The target was an Hpt domain-containing protein from Colwelliaceae.

Target sequence: MKNQNIDKVKLQLPGINYDIGVANVLGDDEIYQEIILMFYEDHSKDDENIQKAILRYDGDNCKRLVHTLKGVACSIGAMALFEQVKLLDIAINERREGDYQHLLEALKPEFNRVIKGIEIALINKM

Starting minibinder sequence: SDEIEEAFDAFEEFLEENDDDPLADEAKAIVRRLRRRYRRIDDPGEAFELIEFLFELLEFLFERVRRRRQ

Here is the predicted structure of the unmutated complex.
Amino acid sequence: MKNQNIDKVKLQLPGINYDIGVANVLGDDEIYQEIILMFYEDHSKDDENIQKAILRYDGDNCKRLVHTLKGVACSIGAMALFEQVKLLDIAINERREGDYQHLLEALKPEFNRVIKGIEIALINKM
Amino acid sequence: SDEIEEAFDAFEEFLEENDDDPLADEAKAIVRRLRRRYRRIDDPGEAFELIEFLFELLEFLFERVRRRRQ
């Protein structure tokens, strides 16, 4: 595969800092694009799954889902999403259950922006 | 340094035990490329700063393969 087929300018992902994300994969643009696809496949429904965990009072699953989303958001360079998810992660660790719903609602716009951007980028690349 | 190489070894061994899974093949290719790039880092300070992120990435790839096999 030719490196010149990878257009860093074309990979404009709303809410994702490419330079941060690609540094996490040691500057390998092809690995980074694979990680973005894996993130979309594994995490595109995280907002729905976290919502279900809150409604079911499934604290263990909620904690795991939020902690994982926080880490992967940081890894791909989705720093604004990372900060919003971190607020919910903190509330969970402090057992402030009254804060869960509004913190999830607060992160949803940024989550949806990131997921939609990846979806569009993947369609256009095809 | 020794810890990340042990993590690479353990993860590659796990992937070899799951070599009939397309997700394991994909992960193996990524891990081998990352390992090669990691070993070429000349600056010890740069290598040290990346270790935490490399552990997180390896864990992400590991969980991806493990969840598929449930």

All structures and binding effects described here were predicted by evaluating computer-generated complexes, and none was measured.

L50R+L54V was predicted to bind better than the starting design. Both positions lie in binder helix 3 and stayed against L26, a leucine in a target loop, which binder Y38 now also reached. Arginine's long aliphatic stem can cover a leucine, but the contribution of each substitution was not resolved. This variant became the incumbent, the design on which further substitutions were made until another surpassed it.

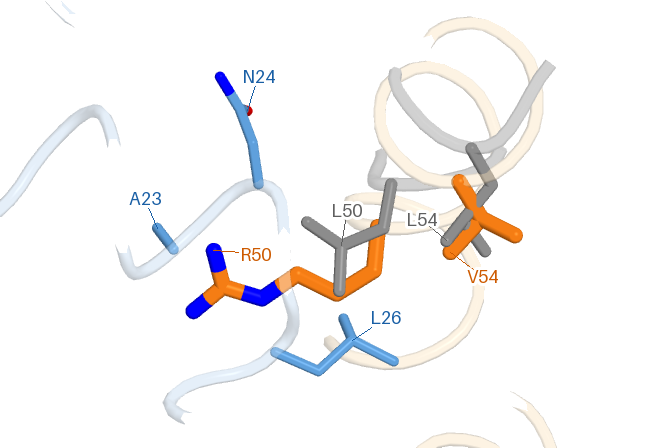
L50R+L54V beside target A23, N24 and L26, with old side chains in gray, new ones in orange and target residues in blue. Throughout, dashed lines are the polar contacts of just the one model drawn; the discussion ignores those that don't recur across predictions.

E26R, in binder helix 2, was predicted to be neutral. Arginine kept the glutamate's contact with target M38 and added salt bridges to target E34 and E41, while binder F60 lost touch with M38. Better charge complementarity alone brought no evident gain, and the substitution was not kept.

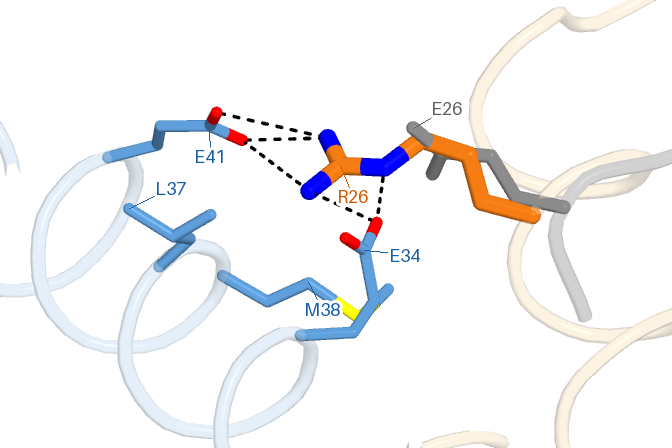
E26R with target E34, L37, M38 and E41.

With V54W, computed binding fell sharply. Valine had rested against target L26, whereas the tryptophan variant could not be placed reliably on the target. The indole was probably too large for the space beside this loop.

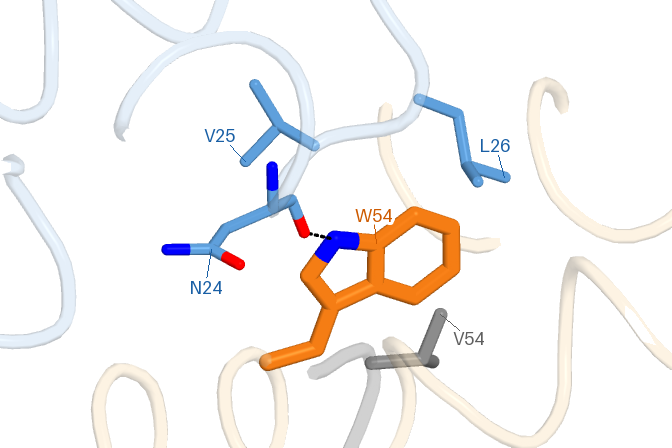
V54W with target N24, V25 and L26.

I30R+Y38W+R50E was far inferior by the score and yielded no dependable complex. In the incumbent, binder I30 lay against target I31 and M38, and binder Y38 and R50 against target L26. Adding charge at a nonpolar contact, enlarging a ring or reversing a charge could each have been responsible.

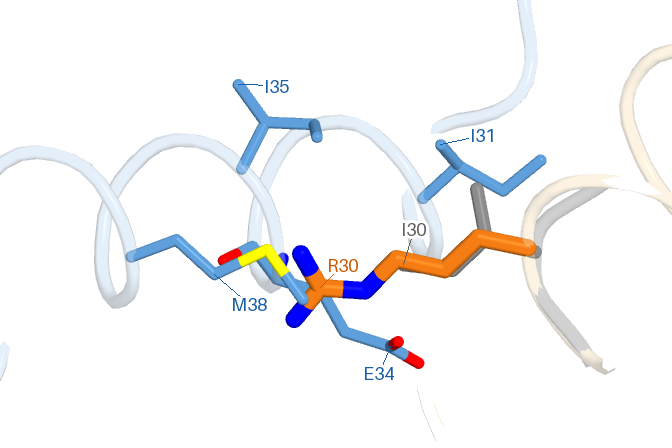
I30R, overlaid on the incumbent's pose, with target I31, E34, I35 and M38.

F53L+L57K+F60W was predicted to be strongly deleterious, and its binding mode was uncertain. These helix 3 positions had covered much of the target surface: F53 met N24, L57 met V25 and I35, and F60 met I35, M38 and V72. Burying a lysine or crowding the site with tryptophan were plausible causes, though neither was tested alone.

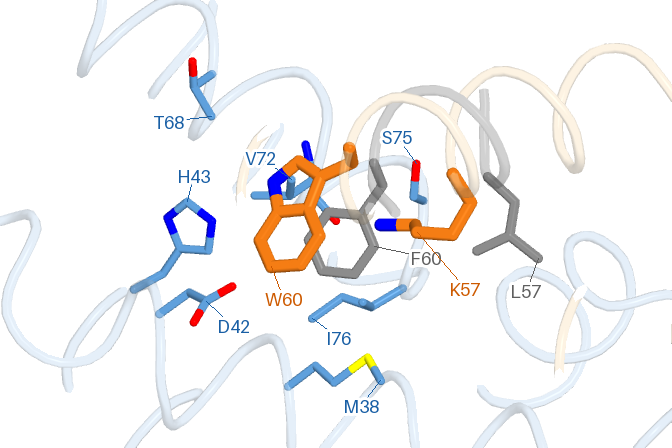
F60W and L57K, overlaid on the incumbent's pose, with target residues including M38, D42, V72 and S75.

I30Q+L61M+R67G was expected to hurt binding greatly. No convincing arrangement of the chains emerged. The variant put a polar amide where binder I30 had met target I31 and M38, altered a leucine that only grazed target I35 and M38, and removed the salt bridge from binder R67 to target D42.

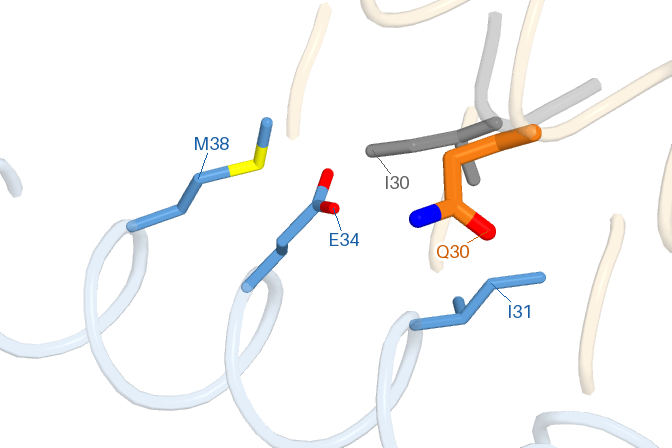
I30Q, overlaid on the incumbent's pose, with target I31, E34 and M38.

Computed binding also dropped steeply for R33G+F53Y, which had no well-defined position on the target. Binder R33 had paired with target D28 and E30 and leaned on I31. Glycine can do none of this and tends to destabilize helices, although the hydroxyl added to binder F53, next to target N24, may have contributed too.

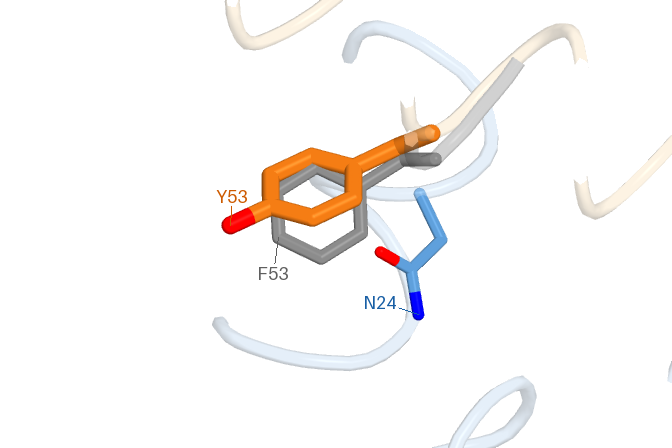
F53Y, overlaid on the incumbent's pose, with target N24.

E26D+R64M was predicted to bind worse. The shorter aspartate hardly reached target M38, which the glutamate had contacted. Methionine at binder position 64, in helix 3, still lay against target M38 and D42 but lacked the arginine's salt bridges to E41 and D42. Losing polar partners for this acidic patch may have been part of the cost.

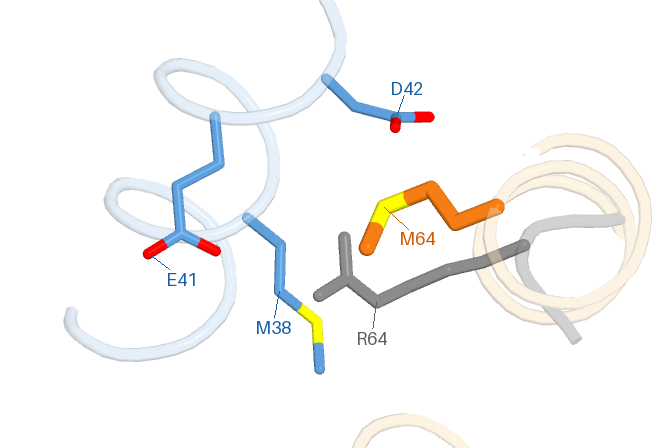
R64M with target M38, E41 and D42.

L57I was predicted to be beneficial and became the incumbent. Leucine had contacted target V25 and I35, whereas isoleucine contacted N24 and V25. Since the two residues are equal in size and similarly hydrophobic, the gain probably reflected a better fit of the β-branched shape to this end of the target helix.

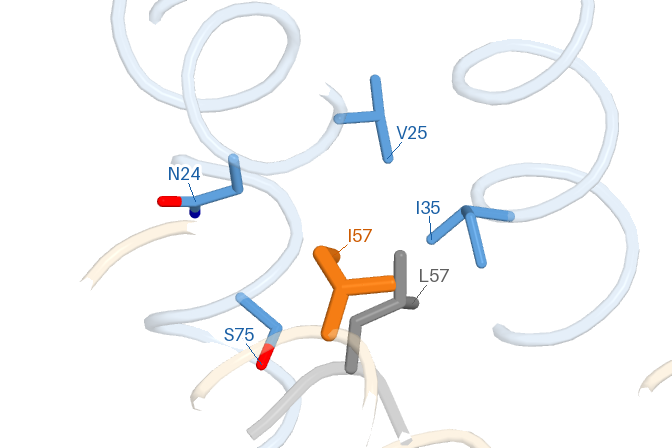
L57I with target N24, V25, I35 and S75.

E26R+R64H was inferior by the score. Binder R26 formed salt bridges with target E34 and E41, and H64 exchanged the arginine's salt bridges for a hydrogen bond to the backbone of target D42. The binder also shifted, taking its I30 away from target I31 and M38 and its Y38 away from target L26. These nonpolar losses may have outweighed the new polar contacts.

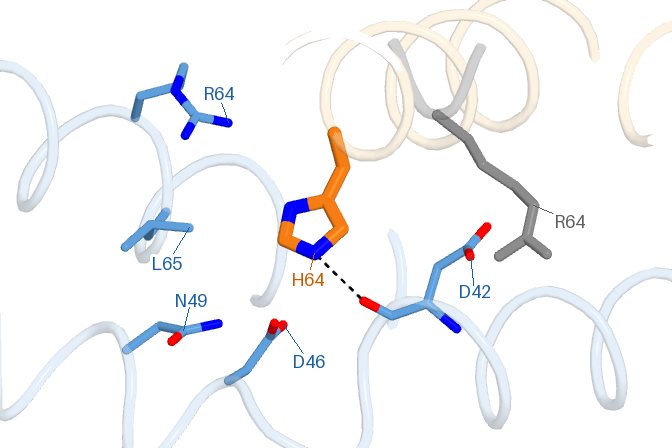
R64H, with the incumbent overlaid on the new pose, near target D42, D46, R64 and L65.

For E26R+I51S+R64H, computed binding went up, and all three substitutions were carried forward. Binder R26 paired with target E34 and E41 while keeping contact with M38, and H64 lay against target M38 and hydrogen-bonded to D42. Binder F60 additionally reached target F39. Only I51S distinguished this variant from the preceding one, yet neither isoleucine nor serine at that helix 3 position touched the target consistently. Its effect was presumably indirect, perhaps through the arrangement of the binder's helices.

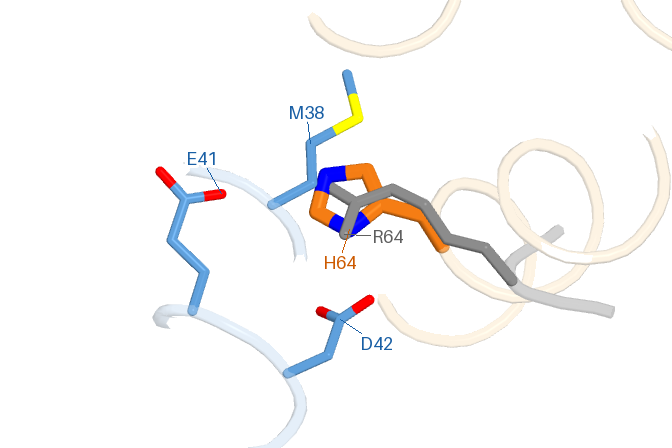
R64H with target M38, E41 and D42.

R26I+E56Y+R67F was predicted to bind much worse. Isoleucine gave up the salt bridges to target E34 and E41 and scarcely met M38. Phenylalanine lost the pairing with target D42, and tyrosine, like the glutamate before it, only brushed target S75. The added hydrophobic groups thus appeared to find little to cover in return for the charges removed.

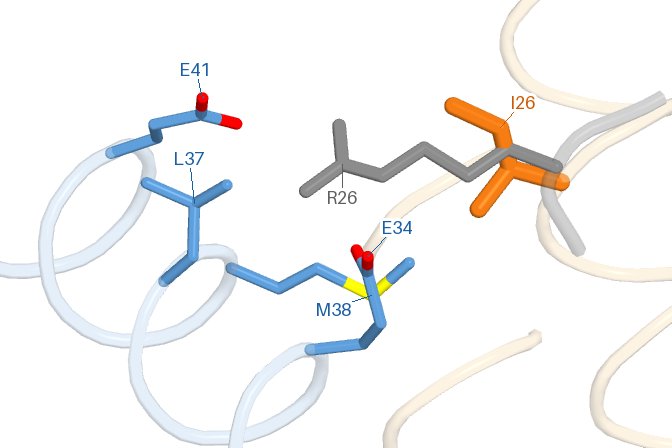
R26I with target E34, L37, M38 and E41.

L34Q+F53I was far inferior by the score. Binder L34, in helix 2, had nestled against target V25, L26 and I31, whereas glutamine hydrogen-bonded to the backbone of target N24. Position 53 moved from target N24 to C74 and S75 as the binder was displaced, and binder R26 left target E34 and E41 for D28 and E30. One or both original side chains probably helped hold the binder in register.

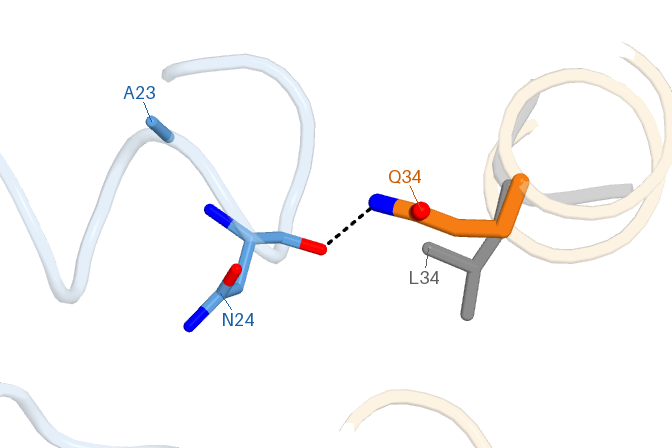
L34Q, with the incumbent overlaid on the new pose, near target A23 and N24.

I57S was predicted to be deleterious. Serine made a hydrogen bond to the backbone of target N24 but lost the isoleucine's packing against N24 and V25. Together with L57I, this suggested that filling the space with a well-shaped nonpolar group mattered more than a polar bond.

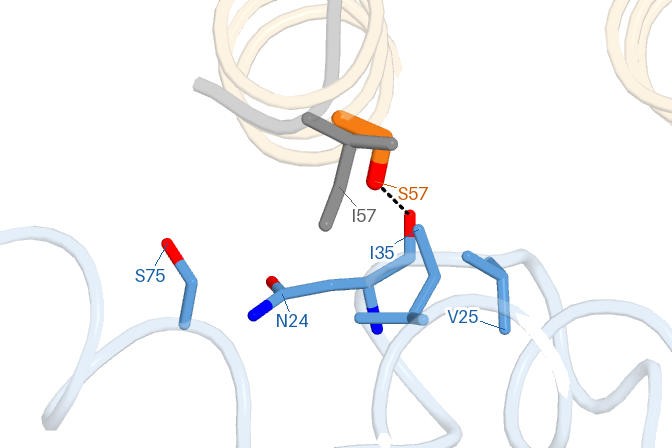
I57S with target N24, V25, I35 and S75.

I4M+N18L+V54L was superior by the score and replaced the incumbent. Binder positions 4, in helix 1, and 18, in a loop, had no persistent target contact before or after. Position 54 returned to its original leucine and still met target L26. Binder R67 gained a hydrogen bond to the backbone of target D42, while binder R26 lost target M38 and E41 and binder I30 lost M38. The contacts did not explain the gain.

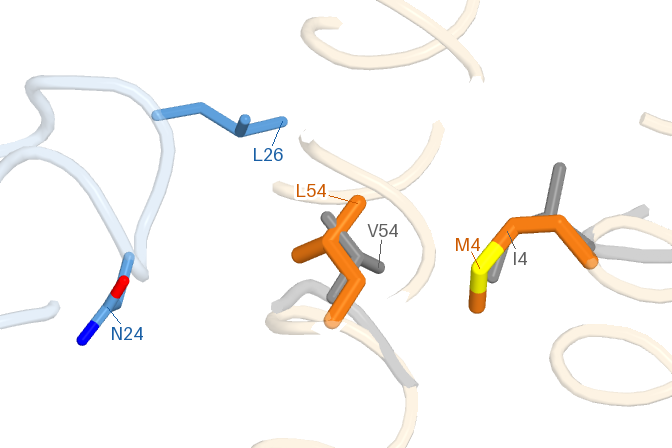
V54L and I4M, with target N24 and L26.

E5I+E56D+R69L left computed binding essentially unchanged and was not retained. Binder positions 5 and 69 stayed clear of the target, and position 56 remained at the fringe of target S75, consistent with a minor role for all three.

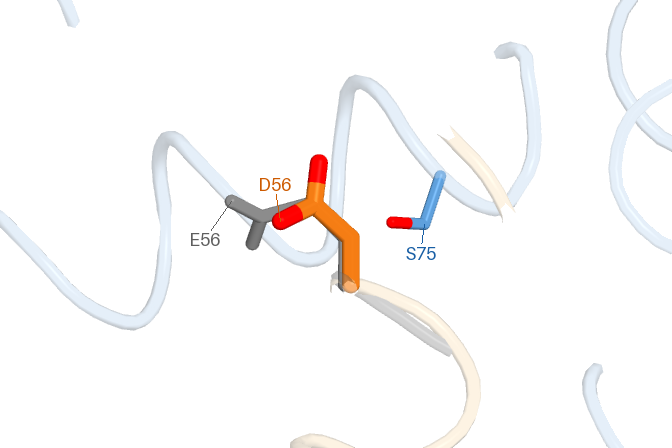
E56D with target S75.

R26Y+F60V+L61F was expected to hurt considerably. Tyrosine replaced the salt bridge to target E34 with a hydrogen bond. Valine at binder position 60 kept target I35 and M38 but no longer reached F39 or V72, while phenylalanine at 61 added target I31 to the leucine's I35 and M38. A ring at 61 apparently could not make up for the one removed at 60, although R26Y may have shared the cost.

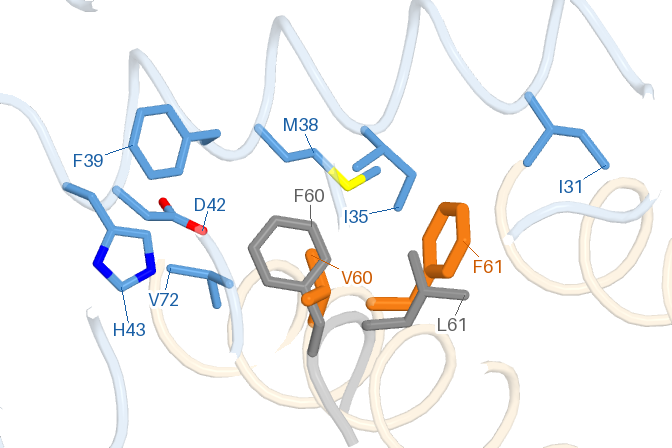
F60V and L61F with target residues including I31, I35, M38, F39 and V72.

Computed binding went down with L34Q+R37Y. Glutamine lost the leucine's contacts with target V25 and I31. Binder R37, in helix 2, had gripped the target loop through a hydrogen bond to the L26 backbone and a salt bridge to D28, but tyrosine made no lasting contact. The binder shifted, as in the other variant containing L34Q, which pointed to L34 as an anchor without isolating it.

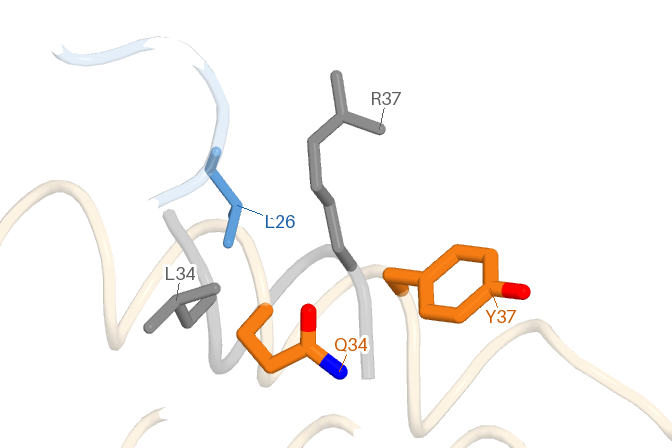
R37Y and L34Q, with the incumbent overlaid on the new pose, near target L26.

R26K+E56M+R67G was predicted to be neutral, and the incumbent stood. Lysine preserved the salt bridge to target E34, and methionine merely skimmed target G71, C74 and S75. Glycine removed a hydrogen bond to the backbone of target D42, but also a positive charge close to target R64. Binder R67 therefore seemed dispensable here, hinting that the earlier result for I30Q+L61M+R67G owed more to the other substitutions.

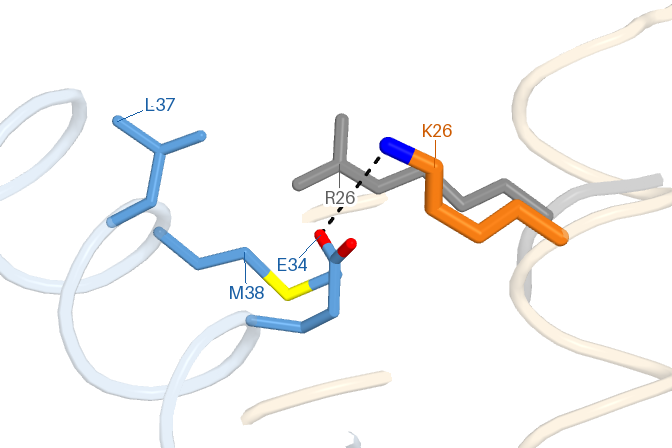
R26K with target E34, L37 and M38.

The best design overall carried I4M+N18L+E26R+L50R+I51S+L57I+R64H relative to the start. It was predicted to bind far better than the starting design, and its interface was modelled with confidence.

Final sequence: SDEMEEAFDAFEEFLEELDDDPLADRAKAIVRRLRRRYRRIDDPGEAFERSEFLFEILEFLFEHVRRRRQ

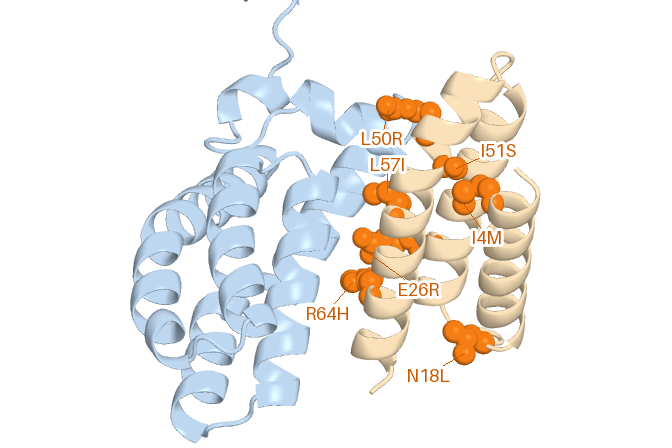
The final complex, with the target in pale blue, the binder in pale orange and side chains that differ from the start as orange spheres.

For this target, the predictions favored a closely fitted hydrophobic center on binder helices 2 and 3. Binder I30 and L34 covered target I31, with L34 also reaching V25. Binder F53 and I57 lay along target N24 and V25, while F60 and L61 covered target I35 and M38, with the F60 ring extending to F39 and V72. Single substitutions gave the clearest preferences: isoleucine over leucine or serine at position 57, and a modest side chain rather than tryptophan at 54, beside target L26.

Around this center, the favored designs met the target's acidic residues with basic or hydrogen-bonding side chains. Binder R33 and R37 engaged target D28, with R33 also reaching E30. Arginine or lysine at binder position 26 paired with target E34, and binder H64 and R68 faced target E41 and D42. Binder R50 covered target L26 and bonded to the backbone of A23.

The predictions disfavored polar or charged replacements in the center, shrinking or enlarging F60, and removing R33 or R37, though most of this evidence came from combined substitutions. An added salt bridge or hydrogen bond did not by itself ensure better computed binding, whereas a position away from the interface, binder 51, could change the outcome.